Side-chain edits to a nanobody against a helix-turn-helix protein

A leucine near the end of a target helix stood out at this site, because in the starting model the nanobody's CDR1, CDR2 and CDR3 loops all converged on it. The target was a helix-turn-helix domain-containing protein from Pseudomonadota, and the binder was a 122-residue VHH.

Target sequence: MLAHRLKQARLRAGLSQEKLGKLAGIDPMSASARMNQYERGKHSPDYQLMCRVAEILNMPVSWFYTADDEQARLQEIFYHLDANTRRPLLTQAESLIAANPPSNSSASNGNTAQPTTAN

Starting binder: EVQLVESGGGVVQPGGSLRLSCAASGFTFSLSAMYWYRQAAGIERELIASIFKDGEASYVDSVKGRFTISRDNSENTMYLQMNSLRAEDTGLYYCARIGIKNPLYGRLYEYWGQGTLVTVSS

A model of the two together, with the target as the first chain:
């Protein structure tokens, strides 16, 4: 879990460390201290706790584990889109990578569709 | 419109039991974490129990073993079973939906019921 992402999402939501920890089900007597340790990178929350934190913050849990800022931003945007918007976005992204293959795309075998000859 | 309506409060003797209900509407109840708070006179509201969408529950120490939070997603209703009640359990009990609607554009949302009064006295 990336500690700076936890801090960023918490601050954007306007939540104290104590309040977020309590809402995520951490014991109230230790909520502030444990959240602080997670945000400073001293300890990592287990995956189930991160799923609850993500639920409260309305974020995809993967966002907290994604180092690349642009990939994380795309995950966040996509997560909050409805199905009618998600599908055209995926289609456009697929078209863009097809039109702009990576510079080392020498292994493009099997891109041609083969018609079936079966009867 | 989000609405939360508590019921089931009343007057009981120490050692007695009550079951509180929170009827919810205006949101996808099955996907939401839900909370019980209580407020004694002259004190801020305190979180006492939580239930998450996976059904897991969390409690403060003062109520562990005496109170049980549960949910019925088919009825959009959360419950608090309170056993072995004590005088210090007296107060207003609130159900709450707390979280972030859209982290890009919004902050924490808090929706509260009106509260149901629990009085534990001899």
């Amino acid at each position: 879990m990336l500690a700076h992402r936890l801090k960023q999402a918490r601050l954007r939501a306007g939540l104290s460390q104590e309040k977020l920890g309590k809402l995520a089900g951490i014991d109230p007597m230790s909520a502030s201290a444990r959240m602080n340790q997670y945000e400073r990178g001293k300890h990592s929350p287990d995956y189930q706790l991160m799923c609850r934190v993500a639920e409260i913050l309305n974020m995809p849990v993967s966002w907290f584990y994604t180092a690349d800022d642009e990939q994380a931003r795309l995950q966040e945007i996509f997560y909050h889109l409805d199905a009618n918007t998600r599908r055209p976005l995926l289609t456009q992204a697929e078209s863009l990578i097809a039109a702009n293959p990576p510079s080392n795309s020498s292994a493009s075998n099997g891109n041609t569709a083969q018609p079936t000859t079966a009867n | 419109e989000v609405q939360l309506v508590e019921s089931g409060g009343g007057v009981v003797q120490p050692g007695g039991s009550l079951r509180l209900s929170c009827a919810a509407s205006g949101f996808t109840f099955s996907l939401s974490a839900m909370y019980w708070y209580r407020q004694a006179a002259g004190i801020e509201r305190e979180l006492i129990a939580s239930i998450f969408k996976d059904g897991e529950a969390s409690y403060v120490d003062s109520v562990k073993g005496r109170f049980t939070i549960s949910r019925d997603n088919s009825e959009n209703t959360m419950y608090l079973q309170m056993n072995s009640l004590r005088a210090e359990d007296t107060g207003l009990y609130y159900c709450a939906r707390i979280g972030i609607k859209n982290p890009l554009y919004g902050r924490l949302y808090e929706y509260w019921g009106q509260g149901t009064l629990v009085t534990v006295s001899s």

All structures and binding changes here were predicted by computer, not measured in the lab. Residues are numbered sequentially along each chain, without an antibody numbering scheme. Each step edited the current lead, meaning the best binder design up to that point.

Step 1. Y105G removed a CDR3 tyrosine that had no consistent contact with the target. At a quick look, the prediction was that it helped binding, and the variant became the current lead. G105 only grazed target R12, but CDR2 shifted: binder F52 and K53 gained contacts with target E55, while F52 left target L23 and G25. Glycine may have let CDR3 relax and the binder reseat, though the local contacts explained little.

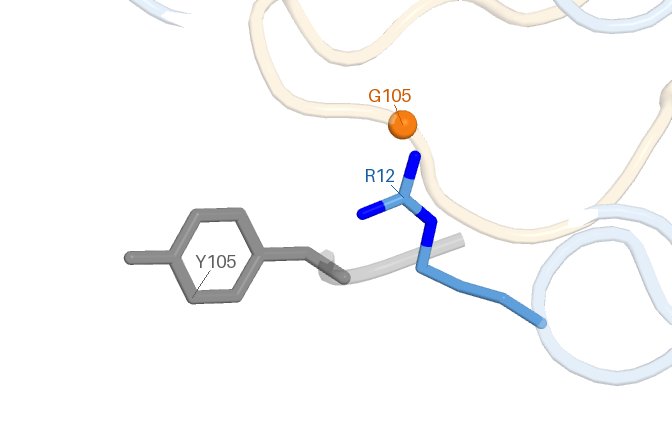
Y105G beside target R12, with the old binder laid onto the new pose, the old side chain gray, the new residue orange and the target blue. Each close-up shows one of several predicted models, with close polar atoms joined by dashes; the text counts only contacts that most of the models share.

Step 2. E110G took away the CDR3 glutamate that formed a salt bridge with target K19. Predicted binding trailed far behind that of the current lead. G110 made no lasting contact, and some CDR2 packing changed as well. The likeliest cause was the loss of the negative charge paired with that lysine.

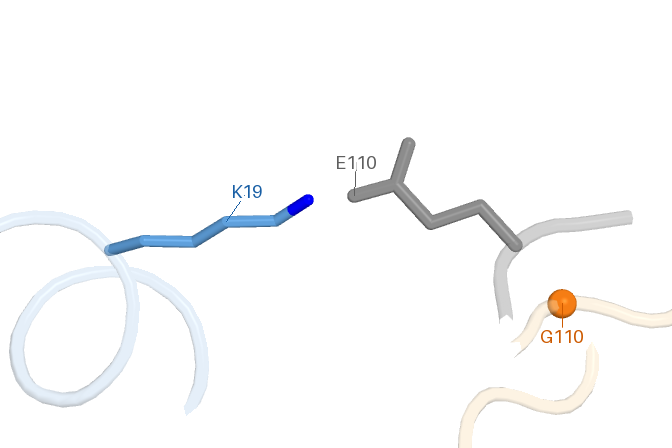
E110G shown with target K19.

Step 3. L108V shortened a CDR3 leucine that lay against target L15 and shared a backbone hydrogen bond with target A13. Modelled in the complex, the variant seemed no different as a binder, so leucine stayed. V108 kept the hydrogen bond and leaned on A13 instead of L15, apparently trading one small hydrophobic contact for another.

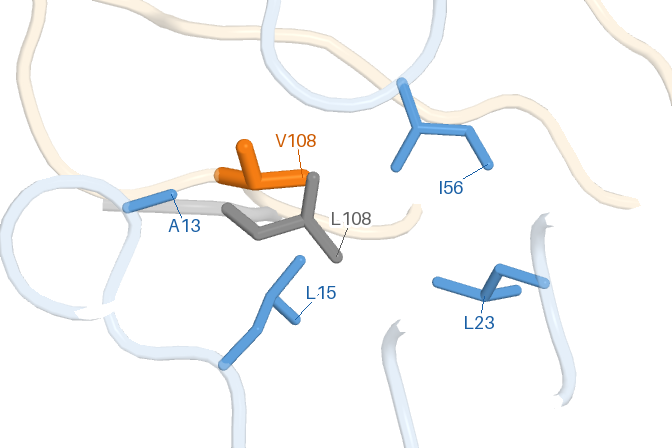
L108V among target A13, L15, L23 and I56.

Step 4. K53F replaced a CDR2 lysine that rested on target E55 and hydrogen-bonded to it through the binder backbone. When it was introduced, predicted binding weakened, and the edit was dropped. F53 kept both interactions, although neighbouring binder F52 lost touch with E55. A positive side chain probably suited this acidic neighbour better than a nonpolar ring did, even without a salt bridge.

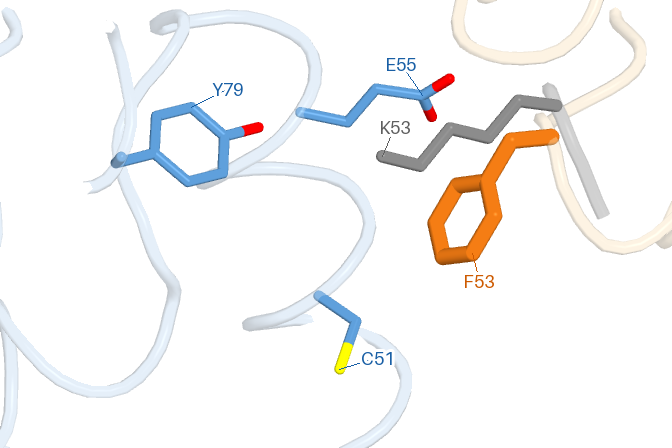
K53F with target C51, E55 and Y79.

Step 5. R107L changed a CDR3 arginine that only brushed target R12, A13 and G14. Going by the model, the variant probably bound less strongly, so arginine stayed. L107 had no stable contact, and in CDR2, binder F52 came off target E55 and binder E56 stopped packing against target Q48. The effect may have been indirect, since the arginine's own contacts seemed too faint to explain it.

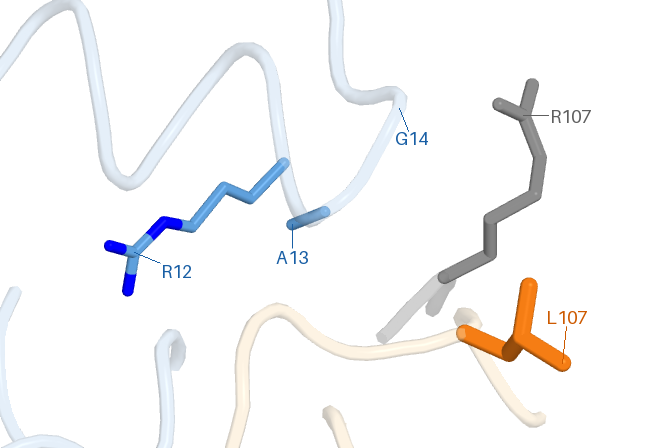
R107L near target R12, A13 and G14.

Step 6. E56S swapped out a CDR2 glutamate that formed a salt bridge with target R52 and both touched and hydrogen-bonded to target Q48. In summary, it was a predicted improvement, and it joined Y105G in the current lead. S56 hydrogen-bonded to R52, while binder V60 and L104 lost contact with target P28 and E76, respectively. The contacts did not explain the gain. Perhaps the short serine engaged the arginine at less cost in lost motion and displaced water.

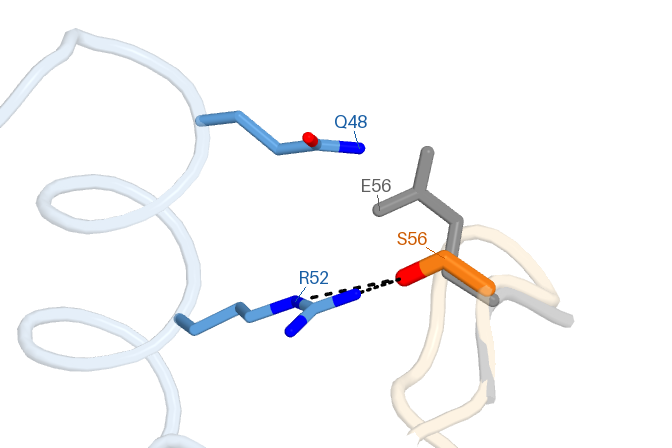
E56S with target Q48 and R52.

Step 7. Y35A cut back the CDR1 tyrosine that lay against target L23 and hydrogen-bonded to its backbone. The quick verdict from the model was that this hurt binding badly, and it was discarded. A35 no longer held any contact, and binder S58 lost its hydrogen bond to target G25. The tyrosine had probably done double duty, covering the leucine with its ring while its hydroxyl satisfied the backbone near the helix end.

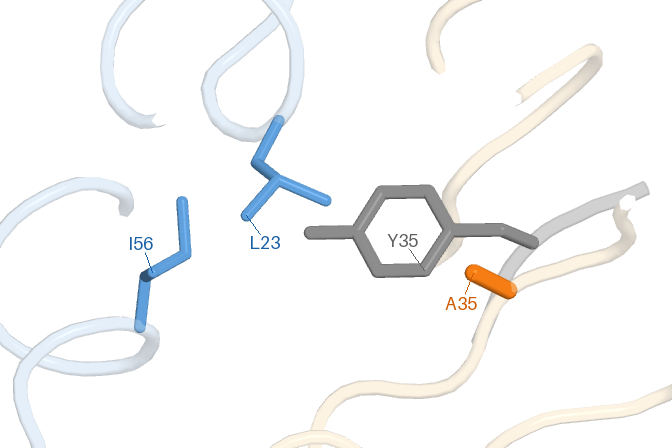
Y35A beside target L23 and I56.

Step 8. I100V trimmed a carbon from a CDR3 isoleucine that sat against target L57 and N58. Computed binding surpassed that of the current lead, and the edit was carried forward with Y105G+E56S. V100 kept that packing and made backbone hydrogen bonds to target I56 and N58, which the starting design had shown but the current lead had lacked. Binder V60 also returned to target P28, while binder P103 lost a hydrogen bond to target H80. The smaller side chain plausibly let the two backbones fit more closely.

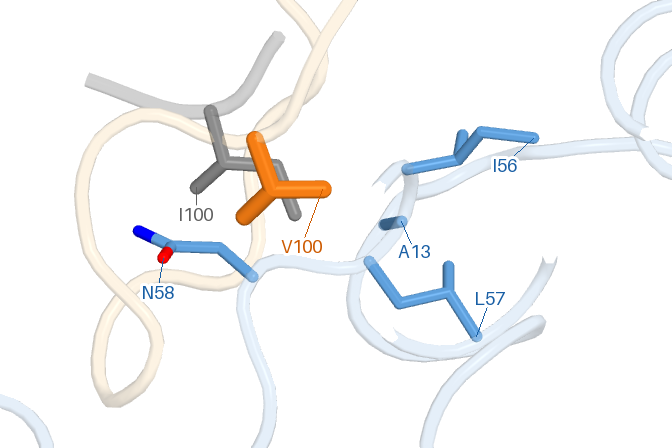
I100V with target A13, I56, L57 and N58.

Step 9. F52L replaced the CDR2 ring nestled among target A24, R52 and E55. Modelled with the target, the variant appeared to be a much weaker binder and was set aside. L52 still touched R52 and E55 but missed A24, and hydrogen bonds were lost from binder A33 to target E55 and from binder S58 to target G25. The ring's reach and flat shape apparently seated this region in a way that leucine could not.

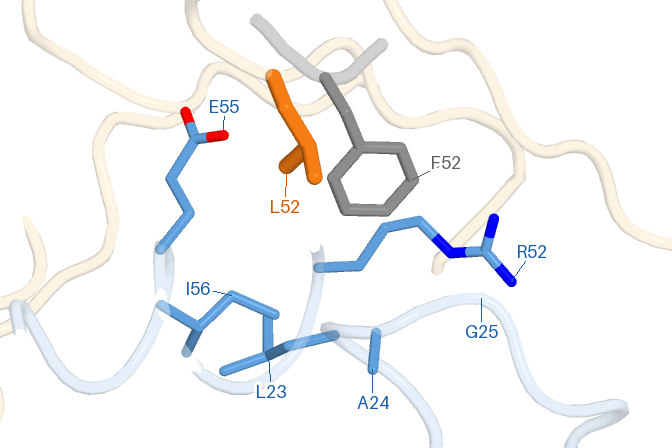
F52L amid target L23, A24, G25, R52, E55 and I56.

Step 10. I98M altered a CDR3 isoleucine in contact with target L23. When it went into the current lead, predicted binding was essentially unchanged, and it was not kept. M98 touched the same leucine, and added contacts from binder P103 to target H80 and binder L104 to target E76 brought no evident benefit. Either medium-sized hydrophobic side chain seemed to fill the space adequately.

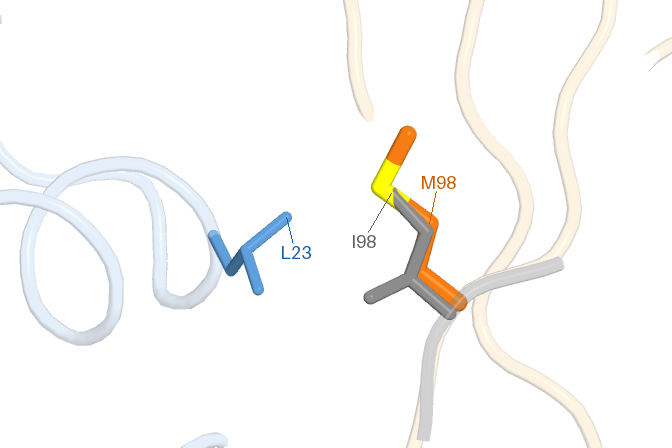
I98M next to target L23.

Step 11. Y35R put arginine in place of the tyrosine that covered target L23 and bonded to its backbone. The prediction was that this variant probably bound less strongly, so tyrosine remained. R35 reproduced both kinds of contact, though binder S58 again lost its bond to target G25. That partial mimicry may explain why arginine cost less than alanine had, while its flexibility and charge made it a poorer cover for leucine than a ring.

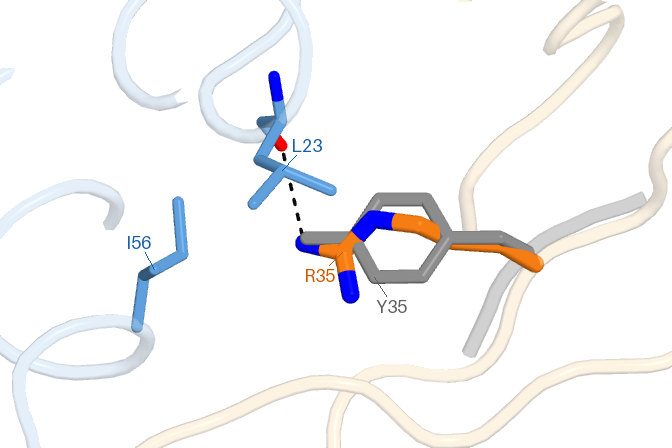
Y35R beside target L23 and I56.

Step 12. A33H enlarged a CDR1 alanine whose backbone hydrogen-bonded to target E55. The computed result amounted to a setback, and alanine stayed. H33 bonded to the backbone of target R52 and pressed against target R52, E55 and I56. However, E55 lost its hydrogen bonds from binder positions 33 and 53 and its contact with binder F52, and binder S58 released target G25. The larger residue seemed to win its contacts by displacing better ones.

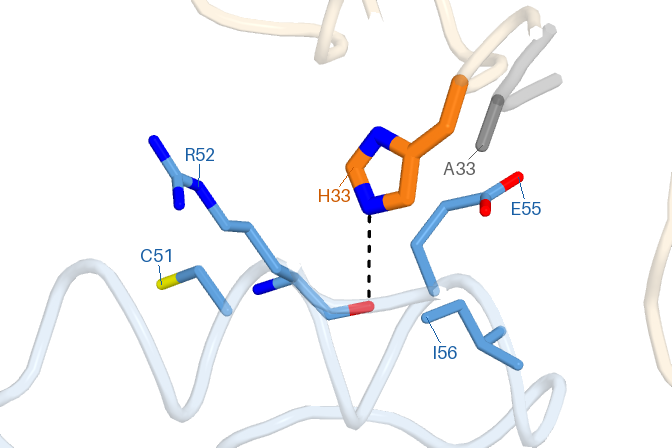
A33H with target C51, R52, E55 and I56.

Step 13. S58N changed the CDR2 serine that hydrogen-bonded to the backbone of target G25. On a quick reading, the prediction was neutral for binding, and the current lead stood. The new asparagine rested on G25 without that bond, while binder F52 gained contact with target I56 and binder S56 lost its bond to target R52. This suggested that simple packing could stand in for the hydroxyl of binder S58.

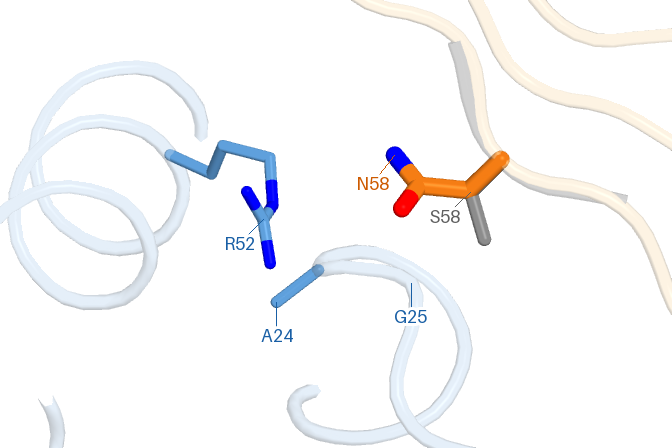
S58N near target A24, G25 and R52.

Step 14. S58G removed the same serine's side chain, the one bonded to target G25. Modelled binding fell behind that of the current lead, and the edit was dropped. G58 made no persistent contact, and nothing else changed at the interface. Unlike asparagine, glycine offered no packing in exchange for the bond, and it may also have loosened the binder backbone.

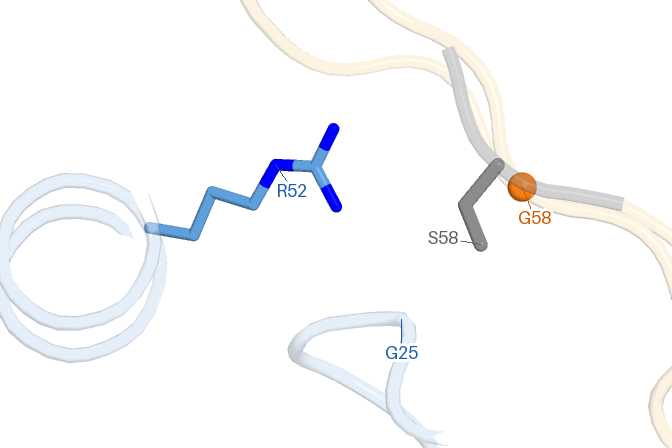
S58G near target G25 and R52.

Step 15. I98W put tryptophan where the binder's isoleucine met target L23. In the modelled complex it looked like a weaker binder and was not adopted. W98 spread across target L15, K19 and L23, and other CDR3 contacts appeared, but binder V100 lost its backbone bonds to target I56 and N58 and its packing with target L57. Where methionine had fitted, the bulky indole probably levered that part of the loop out of place.

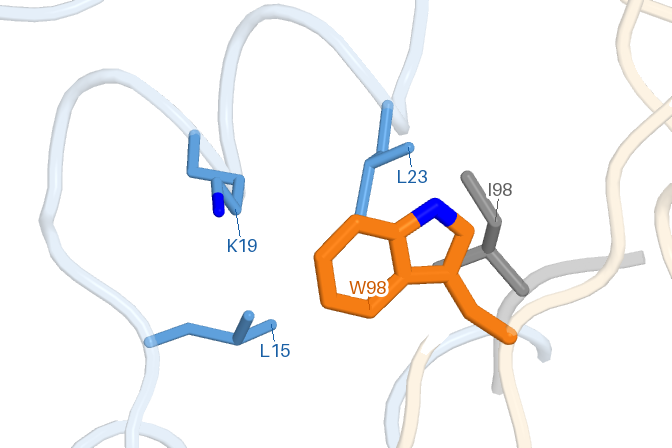
I98W with target L15, K19 and L23.

Step 16. S58A removed just the hydroxyl through which the binder's serine bonded to target G25. With it in place, expected binding stayed about the same, and serine was retained. A58 lay against G25, with no changes elsewhere. Taken with asparagine and glycine, this implied that the position needed a side chain touching G25, with the hydrogen bond optional.

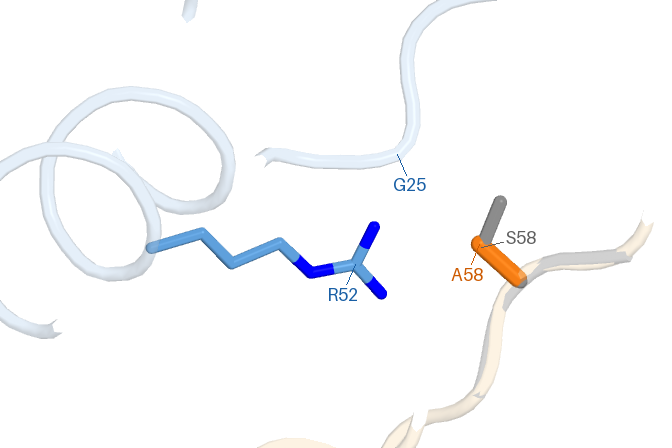
S58A near target G25 and R52.

Step 17. G106Y added a ring to a CDR3 glycine that only skimmed target R12 and A13. By prediction, the variant probably bound about as strongly as the current lead, which stayed as it was. Y106 lay along R12 and hydrogen-bonded to it and to target E76, but binder L108 lost its backbone bond to A13. The gains and the loss may have cancelled.

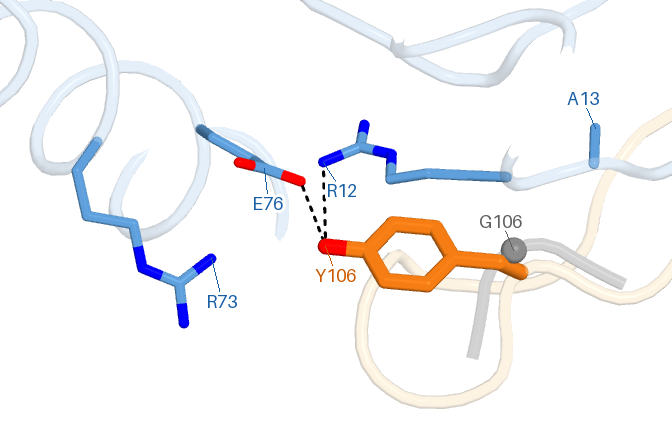
G106Y among target R12, A13, R73 and E76.

Step 18. E110D shortened the binder's salt-bridge partner for target K19 while keeping its charge. In short, it was a large predicted setback, and glutamate stayed. D110 scarcely reached K19, and CDR3 lost the backbone bonds from V100 to target I56 and N58 and from L108 to target A13. Since glycine had also fared very poorly, the position seemed to need an acid long enough to meet the lysine.

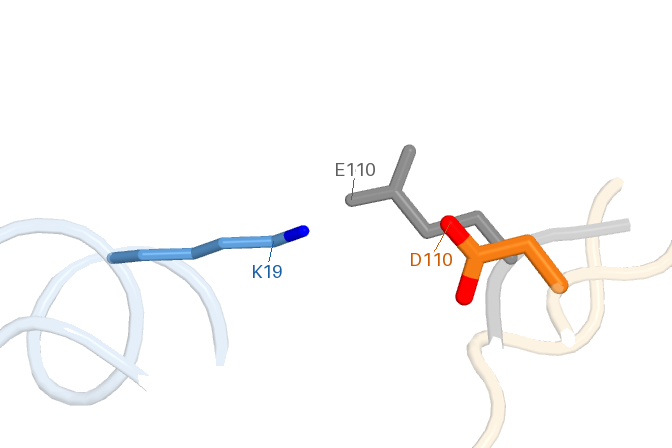
E110D shown with target K19.

The best design overall was E56S+I100V+Y105G. It was predicted to bind far better than the start, and its interface was modelled with confidence.

Final binder: EVQLVESGGGVVQPGGSLRLSCAASGFTFSLSAMYWYRQAAGIERELIASIFKDGSASYVDSVKGRFTISRDNSENTMYLQMNSLRAEDTGLYYCARIGVKNPLGGRLYEYWGQGTLVTVSS

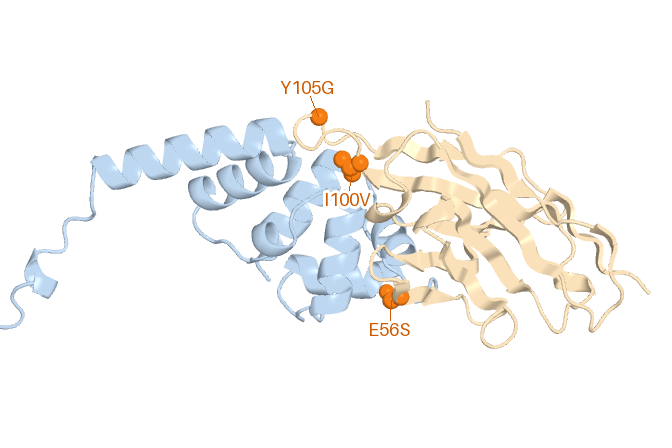
The whole final complex, with the target pale blue, the binder pale orange and the side chains that differ from the start as orange spheres.

For this target, the predictions favored an interface carried by binder Y35, F52 and E110, where the largest losses occurred. Position 35 did best with a tyrosine that both covered target L23 and bonded to its backbone. Position 52 called for a ring spanning target A24, R52 and E55, and position 110 for the full reach of glutamate toward target K19.

Around those anchors, the models favored modest side chains on the binder: alanine at 33, serine at 56, isoleucine or methionine at 98, valine at 100, and leucine or valine at 108. Several of these positions met the target through backbone hydrogen bonds, which probably needed a close fit. Serine, alanine and asparagine all served at 58. Glycine was preferred to tyrosine at 105, and binder K53 and R107 to the hydrophobic replacements tried.

The predictions argued against shrinking the anchors, putting glycine at 58, or adding bulk at 33 or 98. Extra contacts alone were a poor guide, because the large side chains placed at 33, 98 and 106 each made new ones at the expense of existing backbone hydrogen bonds, and none improved predicted binding.